# Redesigning an antibody Fv against an araC/xylS-type domain

The target is an HTH araC/xylS-type domain-containing protein from Hyphomicrobiales; the sequence shown may be only one domain of it.

Target sequence: MSLRSFTRHFKKKTGTTFTQRLLNHRLAAAQRLLETSSCSIEQVADLAGFGSTVSLRQHFTRAFSISPASYRRQFKSSPISEAA

Starting design, heavy and light chains, with residues numbered sequentially along each: VH: QVQLVQSGAEVKKPGSSVKVSCKASGGTFDNYVIGWVRQAPGQGLEWVGSVNVLFRFRNYARKFQGRVTITADKSSNIAYMELTSLRFEDTAVYYCARTEVKPPGTDSDSEGEDGEVWGQGTTVTVSS VL: QSALTQPPSASGSPGQSVTISCTGTYNDIGENDWVSWYQQHAGKVPKLMIFETSKRPSGVPDRFSGSKSGNTASLTVSGLQAEDEADYYCSSFDLGINEYVFGGGTKLTVL

This is the structural model for those sequences.
């Protein structure tokens, strides 16, 4: 089974690609670190598995419509609130 | 194949509220961003805000902050936009759009078709 | 006032090329590659023609192309056809205010 064929079957069964599920896992880890730690943005990128701050910023901003630094600033300046 | 079907036109008085719904048919909101864009008569497009359903995070244009709430209900596949303290300038067509957040270097088979789907629009008229 | 500046109109003859500009700032166009272009025929919903500055969704003809230089993005429509007559909007994400922003729109007329 080719990678493309596997990806298509996986998406059909789960509603997402394997690559998308891995990205979602990394974004969830970054979100948690931004909310619960004082790690630098560089440390967040490394610990969440993005490999660089550029990669973290790009993916996080696409998903959240806010930069990681701004997310942390917004989160910490407000009491923990219900998102979405 | 996915369709977004929005609630019907509304006529509202200034100071009241409106809640527009957007239902996904033939798909889900999981792993997507649901955005709301409006267009006043004879005017351009204007972003109102969005919600990421998976991460339960919302972001609104500062212009609407404090007056807008965007939500999504996974179990019913319905997203909502509620706008309060309506003004005459809120008269517009309100669109919902579903956008997939894709990893870099993604398979081209999914980029265009799964990337963005728009609802038909909901006309909201604010009139006294 | 639109955050991104587009010419209010553009025109070209069938078979020719037209380029529509979209000028912003470093925070919205210069720094990132999230420029999108939307086509809207009268009375219709907007249709995504370009995303991530230069990528085409499936089903959009390759005569539609996008690029940017500095703080200006461009949509080029080559081989102009009558059906291309529509309003065109650019959009991007403004990293300074964390909002999606749109241009004011360009009415493209096919002569």

Every structure below is a computed model, and every effect on binding comes from a calculated judgment of the interface, not from a measurement.

## Heavy-chain valine 101 to isoleucine, light-chain tyrosine 100 to tryptophan

Val101 sits in the third heavy-chain loop (CDR-H3) and Tyr100 in the third light-chain loop (CDR-L3). The starting design could not be placed on the target with confidence, so neither residue had a dependable contact to describe. Both replacements enlarged a side chain while keeping its general character.

By the model, this design was about as likely to bind as the starting one, which remained the incumbent. The new version could not be placed reliably either, so the contacts offer no explanation.

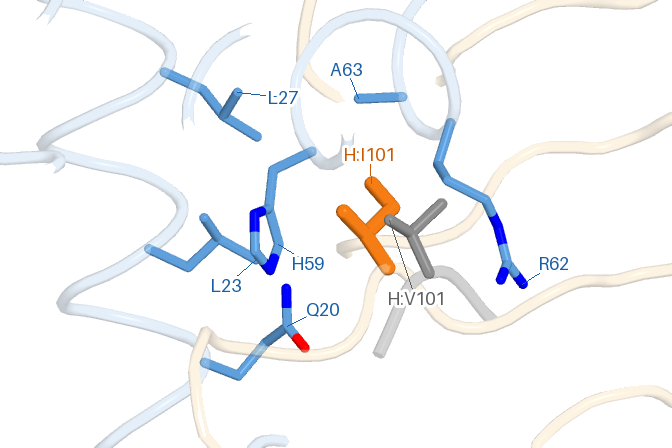
Heavy-chain valine 101 to isoleucine, with the old side chain in gray, the new one in orange and target residues including Leu23, Arg62 and Ala63 in blue. Throughout, dashed lines are the polar contacts of just the one model drawn; a bond that most other predictions lack is treated as absent in the text.

## Heavy-chain serine 108 to glutamate, light-chain leucine 95 to tyrosine

Ser108 is in CDR-H3 and Leu95 in CDR-L3. With the incumbent still lacking a trustworthy placement, their earlier contacts were unknown. One replacement introduced a negative charge; the other exchanged an aliphatic side chain for an aromatic one with a hydroxyl.

This design was predicted to strengthen binding by a large margin, and both replacements were carried forward. In the new model, light-chain Tyr95 packed against the target's Arg57, Thr61 and Ser67, while heavy-chain Glu108 held no lasting contact with the target. Tyrosine's broad ring probably suits this mixed surface, but the two changes arrived together and the gain cannot be divided between them.

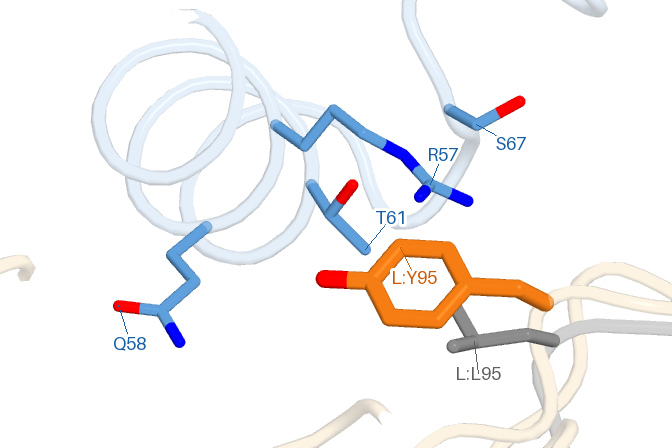
Light-chain leucine 95 to tyrosine, shown with the target's Arg57, Gln58, Thr61 and Ser67.

## Heavy-chain asparagine 52 to serine, heavy-chain glutamate 100 to proline

Asn52, in the second heavy-chain loop (CDR-H2), used its side chain to hydrogen-bond the backbone of the target's Ala63, and also packed on that residue. Glu100, in CDR-H3, made only slight contact with the target's Gln20 and Arg62.

The pair was more likely to bind than the incumbent, by the model, and became the new incumbent. Ser52 kept the hydrogen bond to Ala63's backbone, as a small polar side chain plausibly can. Pro100 formed a hydrogen bond to Arg62 through its own backbone. Nearby, heavy-chain Asn31 now packed on the target's Gln20 and Lys102 on Thr19, while Val101 exchanged packing on Arg62 for a backbone hydrogen bond to it. Pro103 and Pro104 lost their packing on Thr19 and His59. With contacts both won and lost, the source of the improvement is uncertain.

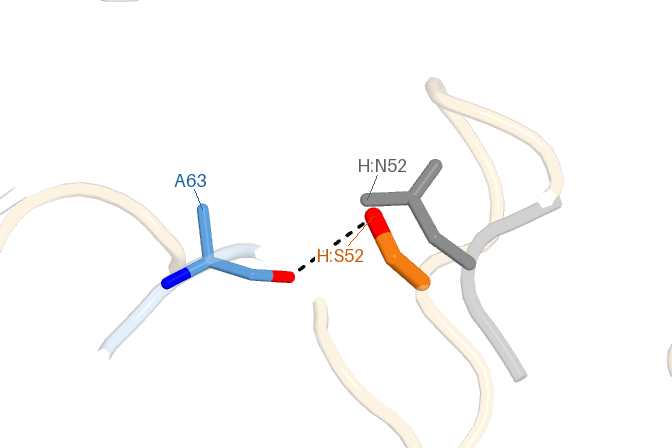
Heavy-chain asparagine 52 to serine, beside the target's Ala63.

## Heavy-chain phenylalanine 57 to isoleucine, light-chain phenylalanine 93 to serine

Phe57, in CDR-H2, packed on the target's Phe64, Ile66 and Tyr71. Across the interface, CDR-L3 residue Phe93 lay against Thr61 and Ser65.

The model expected this design to bind far less well, and the incumbent stayed. Ile57 still packed on Phe64 and Tyr71, and reached Gln31, but lost Ile66. Ser93 retained only passing contact with Thr61, Arg62 and Ser65. The hydrogen bond from heavy-chain Ser52 to Ala63's backbone also disappeared. Both replacements removed an aromatic ring, which likely cost nonpolar contact, though their separate shares are unknown.

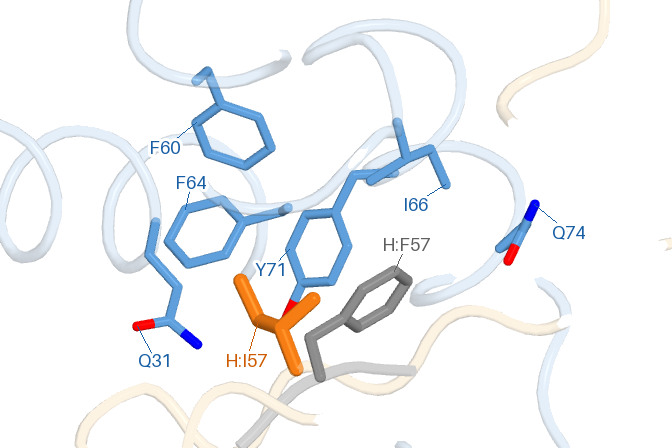
Heavy-chain phenylalanine 57 to isoleucine, near target residues including Phe64, Ile66 and Tyr71.

## Heavy-chain phenylalanine 57 to leucine, heavy-chain proline 100 to leucine

Here Phe57 was again replaced, from the same packing position against the target's Phe64, Ile66 and Tyr71. Its partner was Pro100, whose backbone hydrogen-bonded Arg62.

Binding was predicted to weaken greatly, so neither leucine was kept. Leu57 packed on Phe64 and Tyr71 but not Ile66, and Leu100 moved its contact to Gln20. The backbone hydrogen bonds to Arg62 from heavy-chain positions 100 and 101 were both lost, although Val101 and Pro103 gained some packing elsewhere. A flexible leucine probably fills the space of a flat aromatic ring poorly, but the change at position 100 may also have contributed.

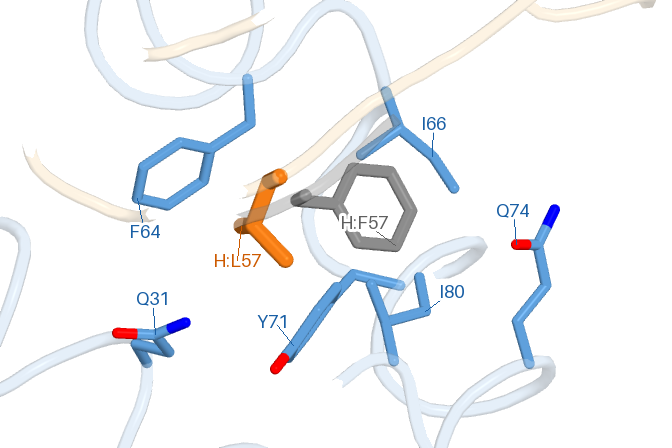
Heavy-chain phenylalanine 57 to leucine, with target residues including Phe64, Ile66 and Tyr71.

## Heavy-chain valine 33 to tryptophan, heavy-chain serine 52 to methionine

Val33, in the first heavy-chain loop (CDR-H1), packed on the target's Ala63. Ser52 hydrogen-bonded that same residue's backbone. Both replacements brought much larger side chains to this spot.

This design was far less likely to bind, by the model, leaving the incumbent in place. It no longer had a dependable placement, so no new contacts can be described. Crowding around Ala63 is a reasonable suspicion, and methionine also lacks serine's hydroxyl, but the model cannot say which replacement did more harm.

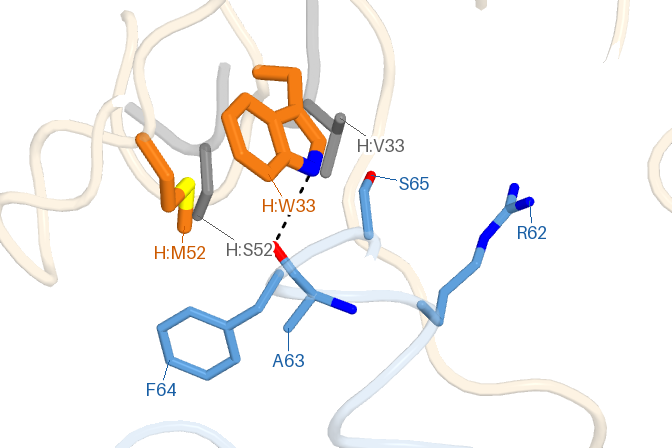
Heavy-chain valine 33 to tryptophan and serine 52 to methionine, around the target's Arg62, Ala63, Phe64 and Ser65.

## Heavy-chain phenylalanine 55 to tyrosine, light-chain tyrosine 95 to lysine

Phe55, in CDR-H2, packed on the target's Leu27, Ala28, Gln31, Ala63 and Phe64, and its backbone hydrogen-bonded Gln31. Light-chain Tyr95 packed on Arg57, Thr61 and Ser67.

The combination was predicted to weaken binding, and the incumbent was retained. Tyr55 gained a side-chain hydrogen bond to the backbone of Asn24 but packed only on Leu27, Ala28 and Phe64. Lys95 kept Ser67 alone. Elsewhere, a new hydrogen bond linked heavy-chain Ser50 to Ser65, while light-chain Trp34 lost its packing on Gln58. Placing a positive lysine near the target's positive Arg57 was probably unhelpful, but Tyr55 may share the blame.

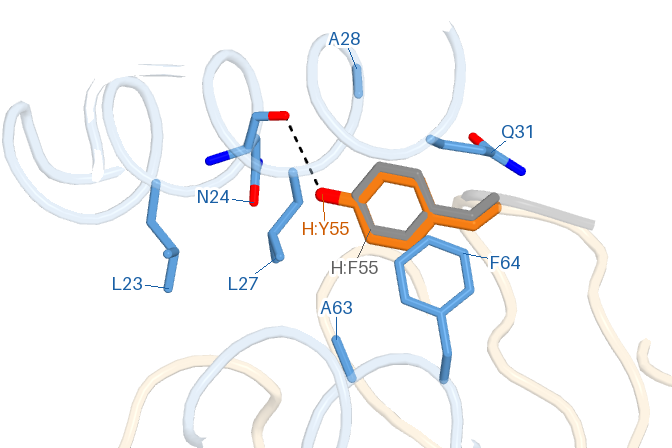
Heavy-chain phenylalanine 55 to tyrosine, among target residues including Asn24, Leu27, Ala28 and Phe64.

## Light-chain phenylalanine 93 to glycine, light-chain tyrosine 95 to serine

Both positions lie in CDR-L3. Phe93 packed on the target's Thr61 and Ser65, and Tyr95 on Arg57, Thr61 and Ser67. The replacements took away both aromatic side chains.

The model judged this design far less likely to bind, and the incumbent held. No reliable placement remained from which to read contacts. The likely reason is the loss of packing surface from two neighboring positions, with the individual effects left unresolved.

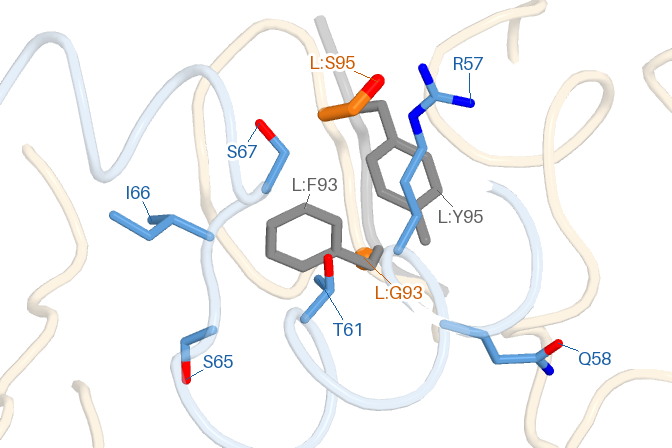
Light-chain phenylalanine 93 to glycine and tyrosine 95 to serine, facing target residues including Arg57, Thr61 and Ser67.

## Light-chain tryptophan 34 to leucine, light-chain phenylalanine 93 to glutamine

Trp34, in the first light-chain loop (CDR-L1), packed on the target's Gln58, Thr61 and Arg62. Phe93 again began from its packing on Thr61 and Ser65.

Predicted binding weakened, and neither replacement was adopted. Leu34 still packed on Gln58 and Thr61 but lost Arg62; Gln93 kept Thr61 and lost Ser65. Light-chain Asn98 also gave up its side-chain hydrogen bond to Ser67's backbone, while heavy-chain Ser50 gained one to Ser65. Smaller or more polar side chains probably covered this surface less well than the aromatic pair.

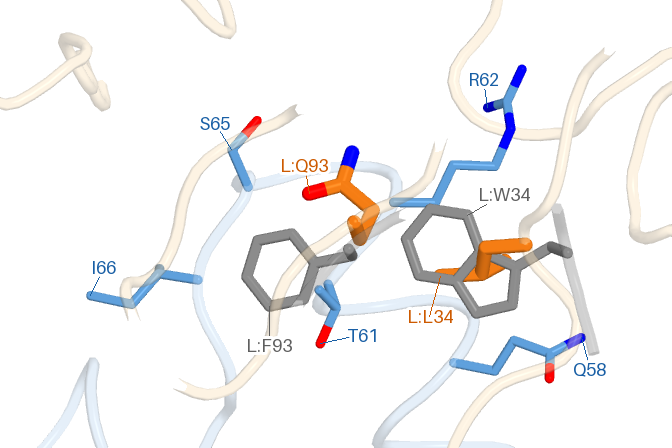
Light-chain tryptophan 34 to leucine and phenylalanine 93 to glutamine, near the target's Gln58, Thr61, Arg62, Ser65 and Ile66.

## Heavy-chain lysine 102 to leucine, light-chain tyrosine 100 to tryptophan

Lys102, in CDR-H3, packed on the target's Thr19, Gln20 and Leu23. Light-chain Tyr100 had only light contact with Thr61, Arg62 and Ser65. The tryptophan replacement had appeared before, but in a design without a confident placement.

This time the design was more likely to bind, by the model, and both replacements entered the incumbent. Leu102 packed on the same three target residues, and Trp100 hydrogen-bonded Ser65. Heavy-chain Ser50 also hydrogen-bonded Ser65, and light-chain Glu52 formed a salt bridge with Arg62, although two heavy-chain backbone hydrogen bonds to Arg62 were lost. Leucine is probably a better partner than charged lysine for Leu23, but the tryptophan could account for some or all of the gain.

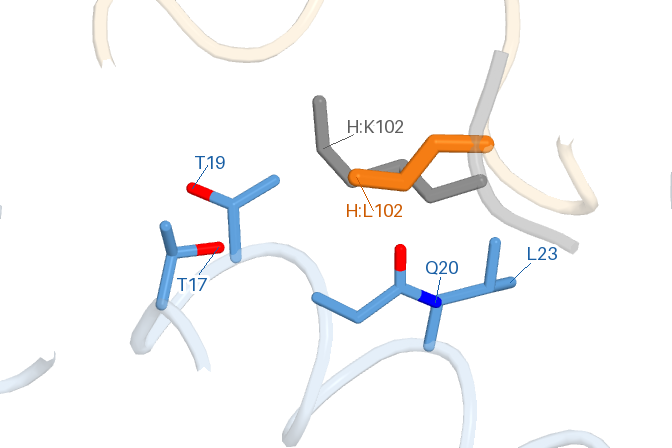
Heavy-chain lysine 102 to leucine, with the target's Thr17, Thr19, Gln20 and Leu23.

## Heavy-chain aspartate 109 to glutamate, light-chain phenylalanine 93 to tyrosine

Asp109, in CDR-H3, packed on the target's Thr7. Phe93 still packed on Thr61 and Ser65. Each replacement was conservative: a longer acid, and a ring with an added hydroxyl.

The design was nevertheless predicted to weaken binding, and the incumbent remained. Glu109 hydrogen-bonded Thr7 and packed on Thr7 and Thr19. Tyr93 shifted to Ile66 and Ser67, with a side-chain hydrogen bond to Ser67's backbone. Those additions came with losses: heavy-chain Asp107 no longer hydrogen-bonded Thr17, and light-chain Tyr95 lost both its hydrogen bond to and its packing on Thr61. Light-chain Lys55 also came near Arg62, where two positive charges would be expected to repel.

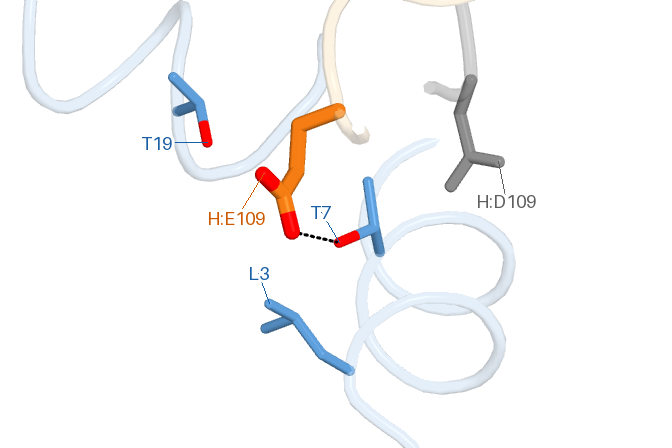
Heavy-chain aspartate 109 to glutamate, with the old binder laid onto the new pose, near the target's Leu3, Thr7 and Thr19.

## Heavy-chain phenylalanine 57 to tyrosine, heavy-chain threonine 106 to leucine

Phe57 packed on the target's Phe64, Ile66 and Tyr71, while CDR-H3 residue Thr106 only grazed Thr19.

The two replacements left predicted binding essentially unchanged, so the incumbent was kept. Tyr57 preserved all three packing contacts and added a hydrogen bond to Gln74. Leu106 touched Thr19 as slightly as threonine had. Keeping an aromatic ring at position 57 probably explains why this change was tolerated; the extra hydrogen bond brought no visible advantage.

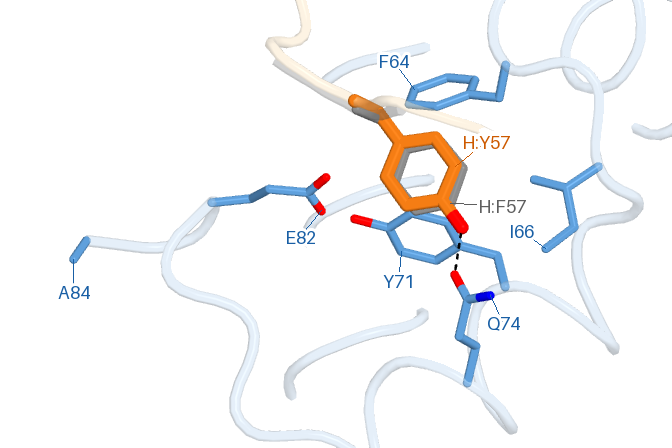
Heavy-chain phenylalanine 57 to tyrosine, near target residues including Phe64, Ile66, Tyr71 and Gln74.

## Heavy-chain proline 100 to glutamine, heavy-chain aspartate 107 to tyrosine

In the incumbent, Pro100 made only minor contact with the target's Arg62. Asp107, also in CDR-H3, both hydrogen-bonded and packed on Thr17.

This design was less likely to bind, by the model, and was set aside. Gln100 formed a backbone hydrogen bond to Arg62, but Tyr107 had no stable contact. Heavy-chain Ser50 lost its hydrogen bond to Ser65, Asp109 its packing on Thr7, and Asn31 moved from Gln20 to Thr16. Losing the small acid's hydrogen bond at Thr17 may have mattered, though the paired change prevents a firm assignment.

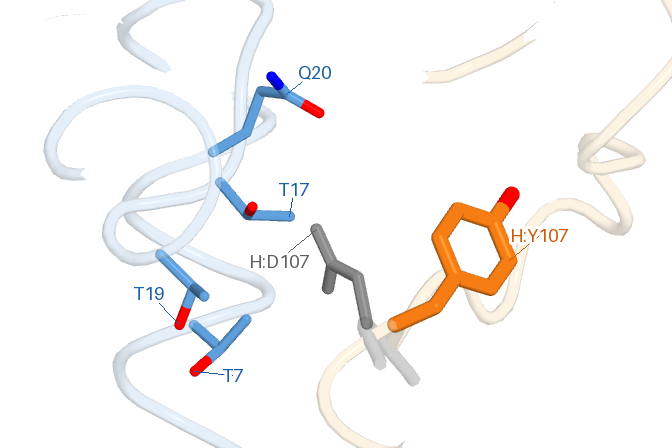
Heavy-chain aspartate 107 to tyrosine, with the target's Thr7, Thr17, Thr19 and Gln20.

## Heavy-chain aspartate 109 to glutamate, light-chain glutamate 31 to glycine

Asp109 packed on the target's Thr7, and light-chain Glu31, in CDR-L1, formed a salt bridge with Arg57. The second replacement removed that charged side chain altogether.

Predicted binding was about level with the incumbent's, which stayed as it was. Glu109 had only loose contact with Arg4, Thr7 and Arg8, and Gly31 had no stable contact. The lost salt bridge therefore carried no clear predicted cost here, perhaps because exposed charge pairs often contribute little overall.

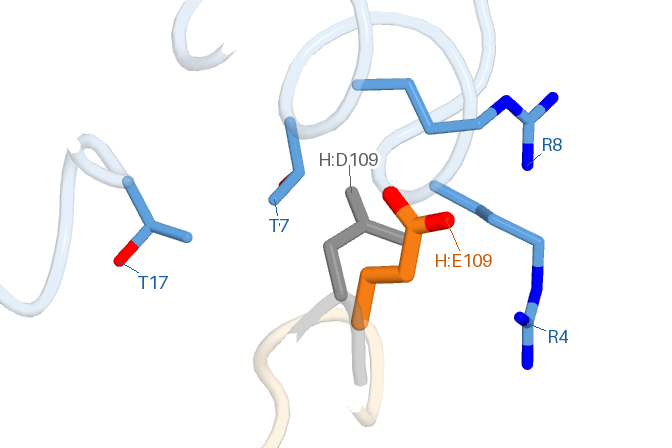
Heavy-chain aspartate 109 to glutamate, near the target's Arg4, Thr7, Arg8 and Thr17.

## Heavy-chain asparagine 31 to histidine, heavy-chain aspartate 109 to tyrosine

Asn31, in CDR-H1, packed on the target's Gln20 and hydrogen-bonded Asn24. Asp109 started from its packing on Thr7.

By the model, this design was neither clearly more nor clearly less likely to bind, and the incumbent was unchanged. His31 kept both earlier contacts and added packing on Thr16. Tyr109 had no stable contact, but neighboring Glu108 now packed on Thr7 and Thr19 and hydrogen-bonded Thr19. Against this, Leu102 lost Leu23, Pro103 lost Arg62, and Asp107 lost its hydrogen bond to Thr17. These exchanges may roughly cancel.

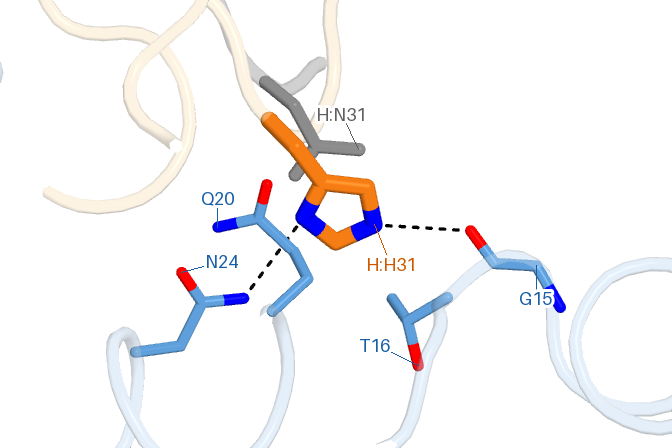
Heavy-chain asparagine 31 to histidine, beside the target's Gly15, Thr16, Gln20 and Asn24.

## The final design

The last incumbent is the best design overall, and its predicted binding is far stronger than the starting design's. It carries heavy-chain Ser52, Pro100, Leu102 and Glu108, with light-chain Tyr95 and Trp100.

Final design: VH: QVQLVQSGAEVKKPGSSVKVSCKASGGTFDNYVIGWVRQAPGQGLEWVGSVSVLFRFRNYARKFQGRVTITADKSSNIAYMELTSLRFEDTAVYYCARTPVLPPGTDEDSEGEDGEVWGQGTTVTVSS VL: QSALTQPPSASGSPGQSVTISCTGTYNDIGENDWVSWYQQHAGKVPKLMIFETSKRPSGVPDRFSGSKSGNTASLTVSGLQAEDEADYYCSSFDYGINEWVFGGGTKLTVL

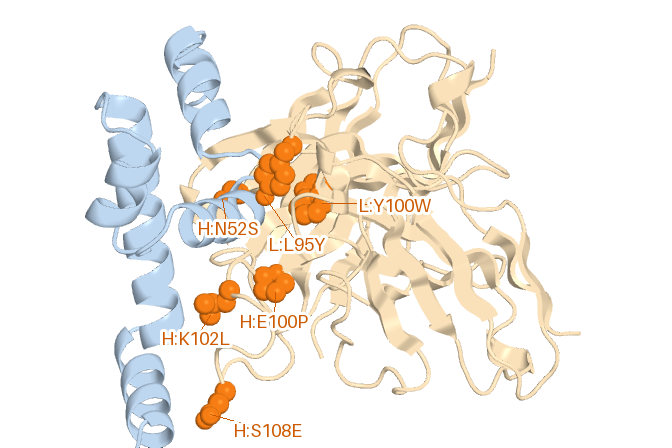
The whole final complex, with the target in pale blue, the binder in pale orange and the side chains that differ from the start as orange spheres.

## What this target wants from a binder

The predictions favor an aromatic side chain at heavy-chain position 57, against the target's Phe64, Ile66 and Tyr71. Tyrosine was tolerated there, while isoleucine and leucine each appeared in much weaker designs. Phe55 offers similar nonpolar packing on Leu27, Ala28 and Phe64; its tyrosine version was tested only alongside a second change, so its own tolerance is unclear.

On the light chain, the favored aromatic group is Trp34, Phe93 and Tyr95, covering the region from Arg57 to Ser67. Every replacement tried at 93 accompanied a weaker prediction, even tyrosine, but none was tested alone. At 95, avoid lysine near Arg57, and be wary of serine, which removes the ring.

Near Ala63, the predictions favor compact side chains: valine at heavy-chain 33 and a small polar serine at 52. Leucine at 102 suits the patch formed by Thr19, Gln20 and Leu23, and aspartate at 107 is worth keeping for Thr17. Proline is the best choice seen at 100, though its direct contact is slight and its effect was never isolated.

Heavy-chain positions 31, 106 and 109 and light-chain position 31 look more forgiving, since designs changed there could hold level. They also carry a general lesson: an added hydrogen bond or salt bridge does not guarantee stronger predicted binding, especially if nearby packing is disturbed.